The target is a DUF465 domain-containing protein, with this sequence: MSFSPRMEETEVLRVKLEMLRREHRDLDEAIQALDARGTGDMLMIRRLKKQKLMLKDQIAAIADRILPDIIA

The starting nanobody, numbered sequentially along its chain, is: QVQLVESGGRLVQTGGSLRLSCAASGDTSSVDIMGWFRQAPGKEREFVAAILLDVDLTYYADSVAGRFTISRDNAKNTVALQMNSLKPEDTAIYYCAARDIRPGYPIKDYWGQGTQVTVSS

The predicted pose of the binder on its target:
Amino acid sequence: MSFSPRMEETEVLRVKLEMLRREHRDLDEAIQALDARGTGDMLMIRRLKKQKLMLKDQIAAIADRILPDIIA
Amino acid sequence: QVQLVESGGRLVQTGGSLRLSCAASGDTSSVDIMGWFRQAPGKEREFVAAILLDVDLTYYADSVAGRFTISRDNAKNTVALQMNSLKPEDTAIYYCAARDIRPGYPIKDYWGQGTQVTVSS
């Protein structure tokens, strides 16, 4: 009887996905707060938006591996 | 408990457009993914589109890619499916689905009642 590595790998991926989604949400909230203040933070806002985009790319890579299995 | 209610299904002509909506209510804070499936008469239910809610990352079946767009409205707990360039092959009952994928919990699926889409020639 063999154990399926896919089950353990899926749980690890779900944990990592949840972590990255929380970071993305935190950045999104920070960017929204800084945008509401207006000028003076343009360089910071640009850097945070770049980090948010990088997080979304990481999230996509992990989600592509687990979402079809979970939905189906 | 999460309840999903679809709306917007109707008869349209080939080449037409239609927008479906799905409203989620109840304990929606645990729902991570929402999406659409469809079932034509005599066929198995098939995946259409999904969205990972907090990042708006979208996925589409090959048969609808480029023609359908899934989106959400954060303020309303609603997802929508914009269907363009409709074909008779798109005729089906369209079901909204939601899934909780939080690690450490059993995966939980929720389904709506379905809304009929009919595409005539």

All structures and binding effects here are computed, so however plausible they seem, they remain predictions that no measurement has confirmed.

What happens when the binder's CDR3 loop takes two edits, isoleucine 101 to glycine and proline 103 to serine? The design is predicted to bind far worse than the starting nanobody, which remains the baseline. Ile101 originally rests against the target's Ile70, and Pro103 against its Arg14, Val15 and Glu18. The edited binder cannot be placed reliably, perhaps because both edits remove nonpolar surface and make the loop more flexible.

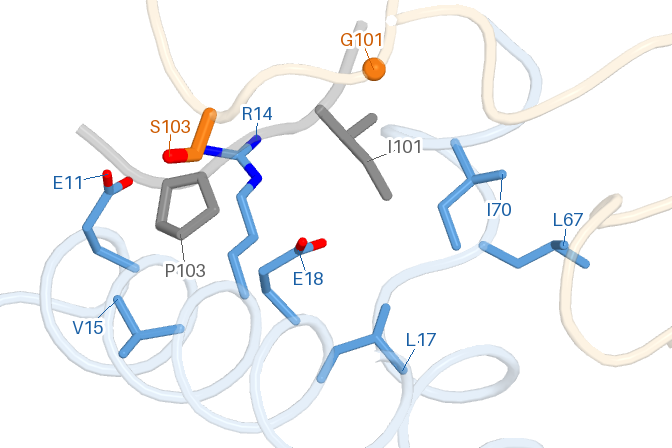
Isoleucine 101 to glycine and proline 103 to serine, with old side chains gray, new ones orange and target residues, including Arg14 and Ile70, blue. Throughout, dashed lines are the polar contacts of just the one model drawn; a bond that most other predictions lack is treated as absent in the text.

How does arginine 99 to lysine, also in CDR3, fare on its own? It is predicted to strengthen binding, and this design becomes the baseline. Arg99 hydrogen-bonds to the backbone of the target's Ile70 and Ile71. Lys99 keeps the positive charge and lies against both residues, but bonds only to Ile70. The contacts do not explain the gain.

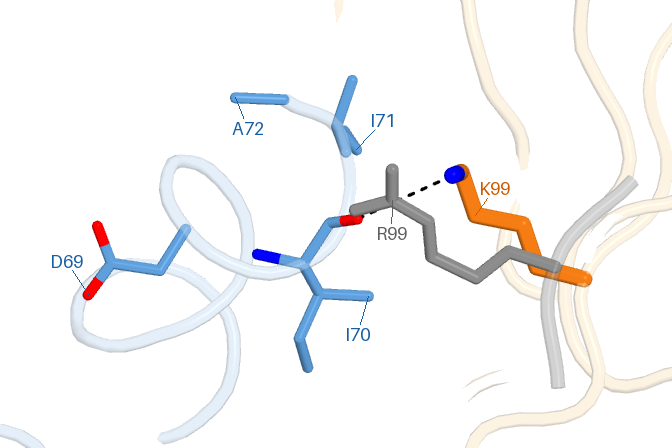
Arginine 99 to lysine beside target Ile70 and Ile71.

What about isoleucine 101 to asparagine with proline 103 to methionine? Predicted binding is much worse, so the baseline stands. No dependable binding position emerges. Asparagine is a polar replacement for the side chain touching the target's Ile70, and methionine, though nonpolar, lacks the ring with which proline restrains a backbone.

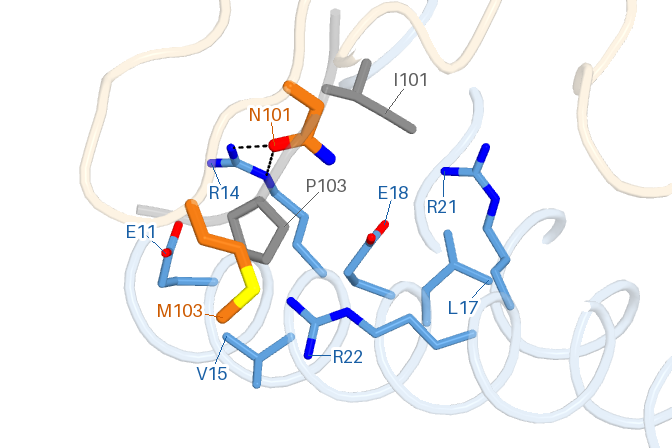
Isoleucine 101 to asparagine and proline 103 to methionine near target Arg14, Val15 and Glu18.

What follows from aspartate 32 to histidine in CDR1 and tyrosine 59 to leucine in CDR2? The pair is predicted to be harmful and is dropped. His32 removes a negative charge near the target's Glu18, but trades a salt bridge with its Arg21 for a hydrogen bond. Leu59 loses tyrosine's hydrogen bond to target Asp64 and only grazes Leu67 and Ile71. The binder's Val55 also loses its backbone bond to target Lys56. These losses probably outweigh any relief from repulsion.

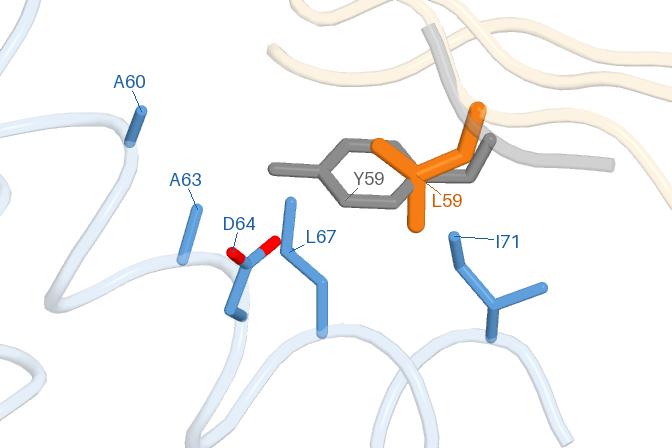
Tyrosine 59 to leucine near target Asp64, Leu67 and Ile71.

How does the binder respond to aspartate 32 to glutamine and proline 103 to aspartate? It is predicted to bind far worse, and neither edit is kept. Its placement becomes uncertain. Neutral glutamine cannot form the salt bridge with the target's Arg21, while Asp103 would bring a negative charge close to target Glu18.

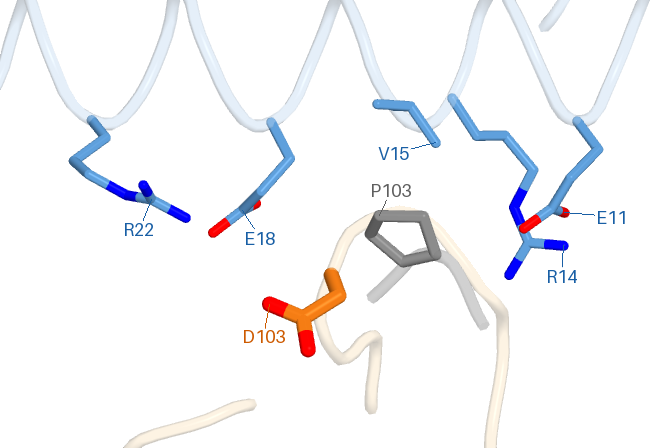
Proline 103 to aspartate, overlaid on the earlier pose, near target Arg14, Val15 and Glu18.

What if leucine 52 to tyrosine, in CDR2, accompanies proline 103 to glutamate? Together they are predicted to weaken binding greatly, and both are discarded. Leu52 only brushes the target's Arg21 and Ile59 in the baseline, and the new design has no trustworthy pose. The larger tyrosine may not fit, or glutamate may be a poor replacement for the proline lying on target Val15 and Glu18.

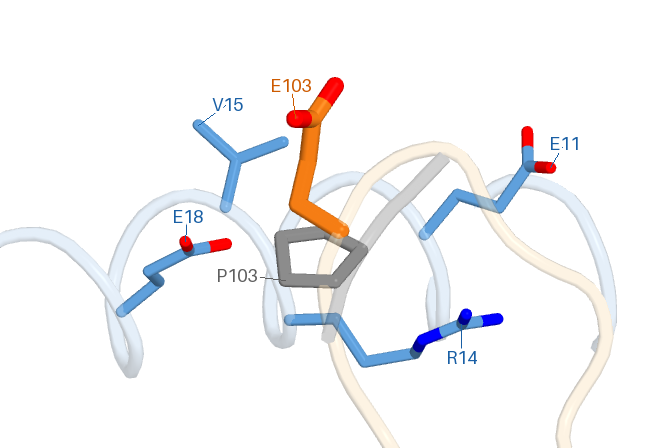
Proline 103 to glutamate near target Arg14, Val15 and Glu18.

And if proline 103 to glutamate is paired with tyrosine 105 to aspartate, in the same loop? This design is predicted to bind much worse, leaving the baseline unchanged. Tyr105 uses its backbone to hydrogen-bond to the target's Arg14, but the edited binder has no clear placement. Although acids could attract Arg14, the target's Glu11 and Glu18 flank it and may repel them.

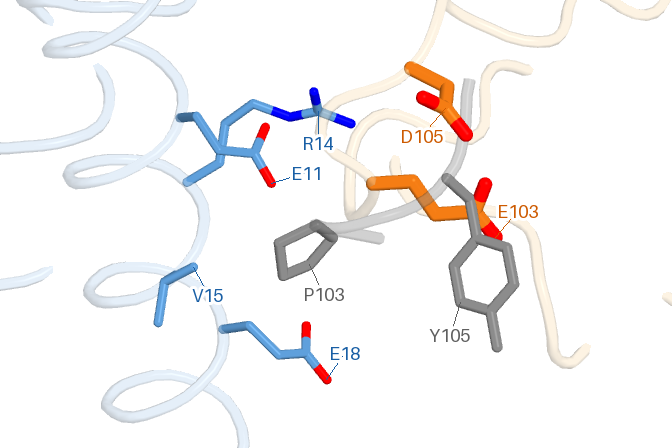
Proline 103 to glutamate and tyrosine 105 to aspartate, overlaid on the earlier pose, near target Glu11, Arg14 and Glu18.

What comes of isoleucine 33 to methionine in CDR1 and arginine 102 to glutamine in CDR3? They are predicted to be helpful, and both join the baseline. Gln102 keeps the backbone hydrogen bond to the target's Arg14 and adds a bond to its Glu18. Where Ile33 sits against target Leu67, Met33 makes only light contact with Leu67 and Ile70, and the binder's Lys99 loses touch with target Ile71. The new hydrogen bond is a plausible source of the gain, though neither edit is tested alone.

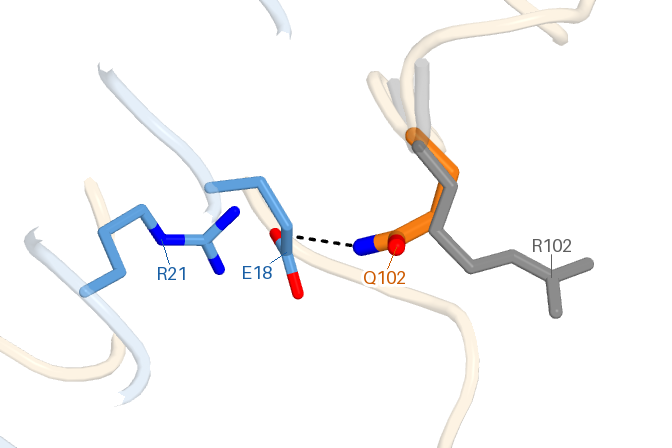
Arginine 102 to glutamine beside target Glu18 and Arg21.

How do the CDR2 edits aspartate 54 to alanine and valine 55 to leucine fare? They are predicted to be very harmful and are set aside. In the baseline, Asp54 forms a salt bridge with the target's Arg21, and Val55 nestles against its His24 and Ile59. The new complex cannot be modelled with confidence. Alanine gives up the charge pairing, and leucine may be too long for valine's place.

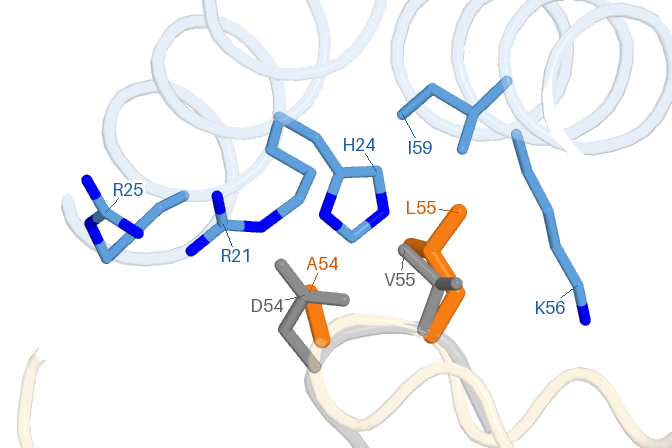
Aspartate 54 to alanine and valine 55 to leucine near target Arg21, His24 and Ile59.

What is the effect of aspartate 54 to glutamine with tyrosine 59 to threonine? Predicted binding is far worse, and the baseline holds. Again the pose is unreliable. Glutamine has no charge to offer the target's Arg21, and threonine is probably too short to reach target Asp64 and Leu67 as tyrosine does.

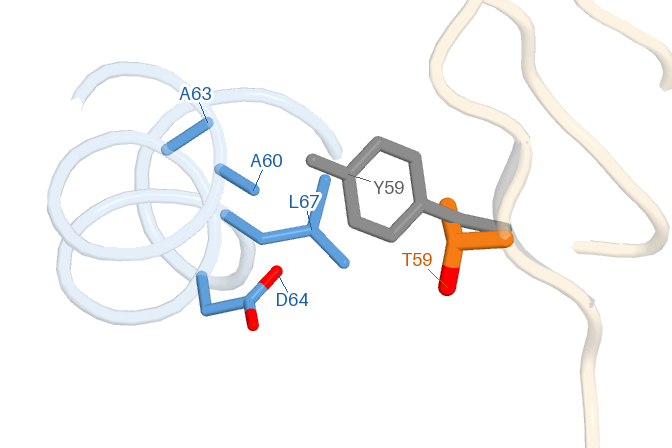
Tyrosine 59 to threonine, overlaid on the earlier pose, near target Asp64 and Leu67.

What do proline 103 to arginine and glycine 104 to histidine do in CDR3? They are predicted to weaken binding sharply and are not retained. His104 hydrogen-bonds to the target's Glu11, as the glycine backbone does. Arg103, however, gives up proline's contacts with target Val15 and Glu18 and only skims Arg14. The binder's Gln102 loses its bonds to target Arg14 and Glu18, and its Asp54 no longer lies snugly against target Arg21. The pattern suggests that proline helps hold its neighbors in place.

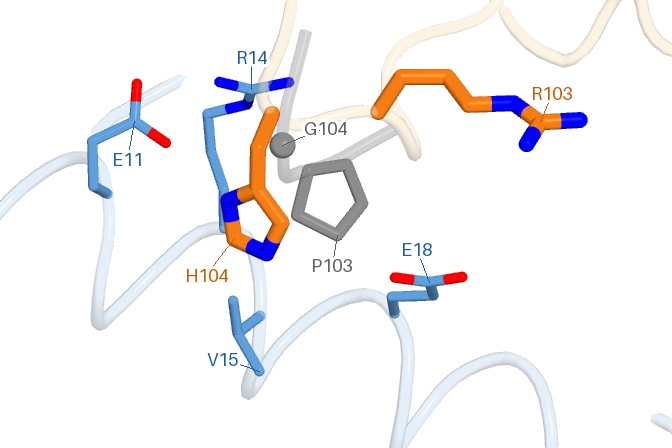
Proline 103 to arginine and glycine 104 to histidine near target Glu11, Arg14, Val15 and Glu18.

Where do lysine 99 to phenylalanine and tyrosine 105 to glutamine lead? The design is predicted to bind far worse and is abandoned. It has no well-defined position on the target. Phenylalanine's side chain cannot donate lysine's hydrogen bond to the backbone of target Ile70. Glutamine could in principle keep the backbone bond to target Arg14, making position 99 the likelier cause.

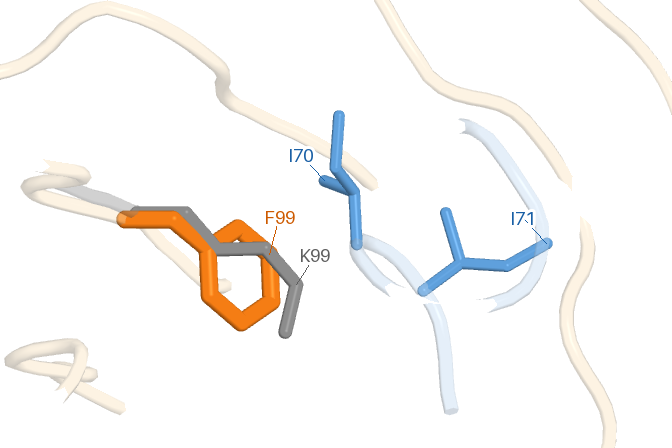
Lysine 99 to phenylalanine, overlaid on the earlier pose, beside target Ile70 and Ile71.

What about valine 55 to glutamine combined with lysine 99 to leucine? This is predicted to be harmful, so the baseline stays. The binder adopts a different pose, with Leu99 against the target's Val12, Leu13 and Lys16 instead of Ile70. Gln55 just brushes target Gln58, losing valine's contacts with His24, Lys56 and Ile59. Making a nonpolar contact polar, and a hydrogen-bond donor nonpolar, may remove what holds the original orientation.

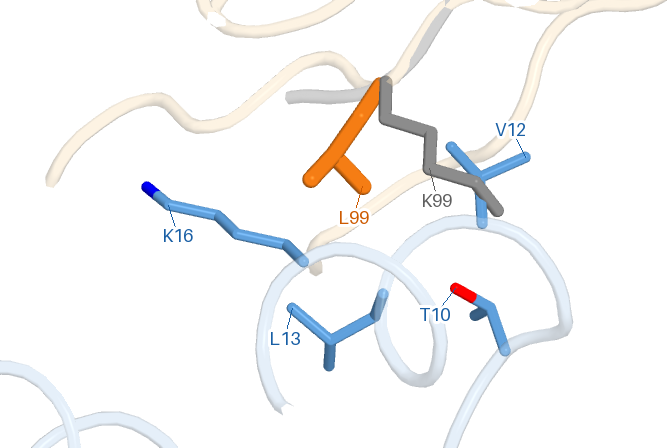
Lysine 99 to leucine, with the old binder overlaid on the new pose, near target Val12, Leu13 and Lys16.

How does a design with aspartate 54 to glutamate and proline 103 to leucine compare? It is predicted to bind much worse and is not carried forward. No convincing pose is found. Glutamate preserves the charge facing the target's Arg21, and leucine is nonpolar like the proline beside target Val15, so side-chain length or loop shape may matter as well as chemical class.

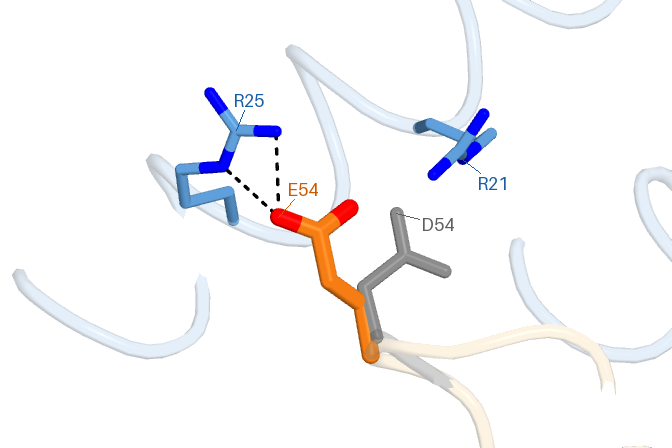
Aspartate 54 to glutamate near target Arg21 and Arg25.

What happens with tyrosine 59 to tryptophan and glycine 104 to tyrosine? The design is predicted to bind better and becomes the baseline. Trp59 keeps the hydrogen bond to the target's Asp64 and the contact with Leu67, while also covering Ala63. Tyr104 retains the backbone bond to target Glu11 and now leans on Val15. The binder's Asp54 loses its close fit against target Arg21 but keeps the salt bridge. Both rings plausibly help by burying more surface while preserving hydrogen bonds.

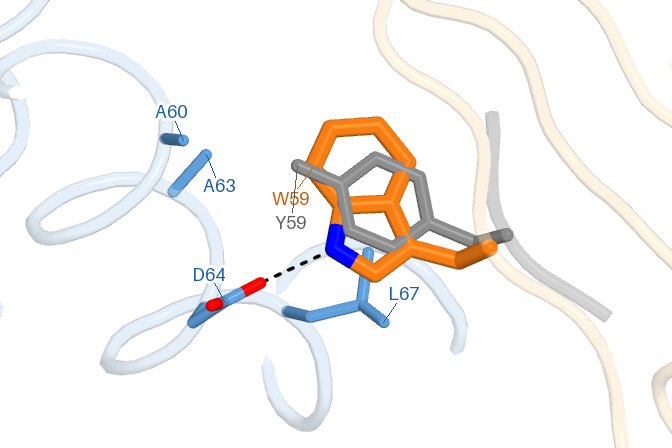
Tyrosine 59 to tryptophan beside target Ala63, Asp64 and Leu67.

What results from aspartate 54 to asparagine and tryptophan 59 to phenylalanine? These edits are predicted to weaken binding and are left behind. Asn54 hydrogen-bonds to the target's Arg21, including its backbone, but forms no salt bridge. Phe59 still covers target Ala63 and Leu67 but has no donor for Asp64. The binder's Leu57 also loses contact with target Lys56, and its Gln102 the bond to target Glu18. Similar shape seems insufficient without the polar chemistry.

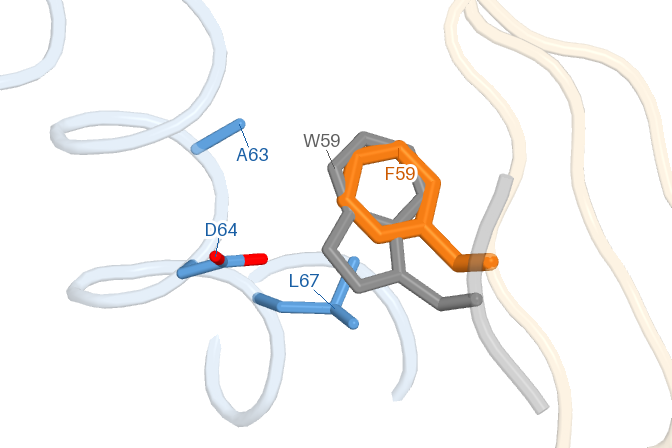
Tryptophan 59 to phenylalanine beside target Ala63, Asp64 and Leu67.

How do the CDR3 edits tyrosine 105 to glutamine and aspartate 109 to serine fare? They are predicted to strengthen binding, and both are kept. Gln105 preserves the backbone bond to the target's Arg14, and neither aspartate nor serine at 109 touches the target consistently. The binder's distant Val55 gains contact with target Lys56, but the edited residues' own contacts do not explain the improvement. That Gln105 is tolerated here adds to the suspicion that Phe99 caused the earlier loss.

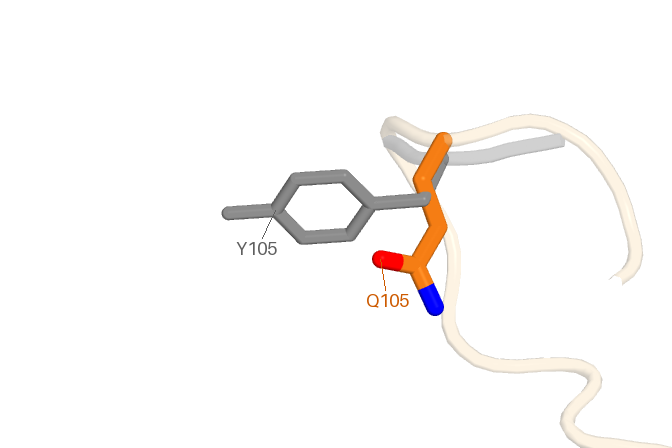
Tyrosine 105 to glutamine, with no target residue near enough to be drawn.

This design is the best overall, is predicted to bind far better than the start, and has a confidently modelled interface: QVQLVESGGRLVQTGGSLRLSCAASGDTSSVDMMGWFRQAPGKEREFVAAILLDVDLTWYADSVAGRFTISRDNAKNTVALQMNSLKPEDTAIYYCAAKDIQPYQPIKSYWGQGTQVTVSS

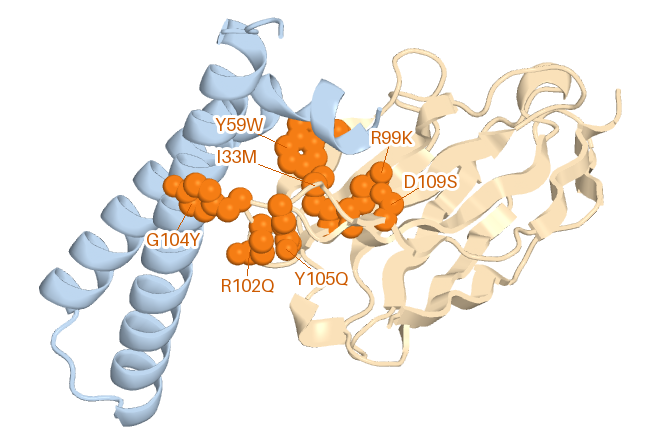
The whole final complex, with the target pale blue, the binder pale orange and side chains that differ from the start as orange spheres.

The predictions favor a binder that combines specific polar bonds with nonpolar cover along the target's helices. Aspartates at binder positions 32 and 54 pair with target Arg21, and Asp54 also with Arg25. Position 59 suits a large aromatic that can donate a hydrogen bond to target Asp64 while covering Ala63 and Leu67. The binder's Val55 and Leu57 lie against target Lys56 and Ile59, and its framework Phe37 and Phe47 against target Ile71.

In CDR3, the predictions favor lysine at 99 to bond to the backbone of target Ile70, with isoleucines at 101 and 107 alongside. Glutamine at 102 reaches target Glu18, while proline at 103 and tyrosine at 104 cover target Val15, and the loop's backbone bonds to target Glu11 and Arg14.

They argue against replacing the binder's Pro103 or Asp54, neutralizing Asp32, putting a nonpolar side chain at 99 or removing the donor ring at 59. Each of those edits comes paired with another, so these cautions are inferred from recurring patterns.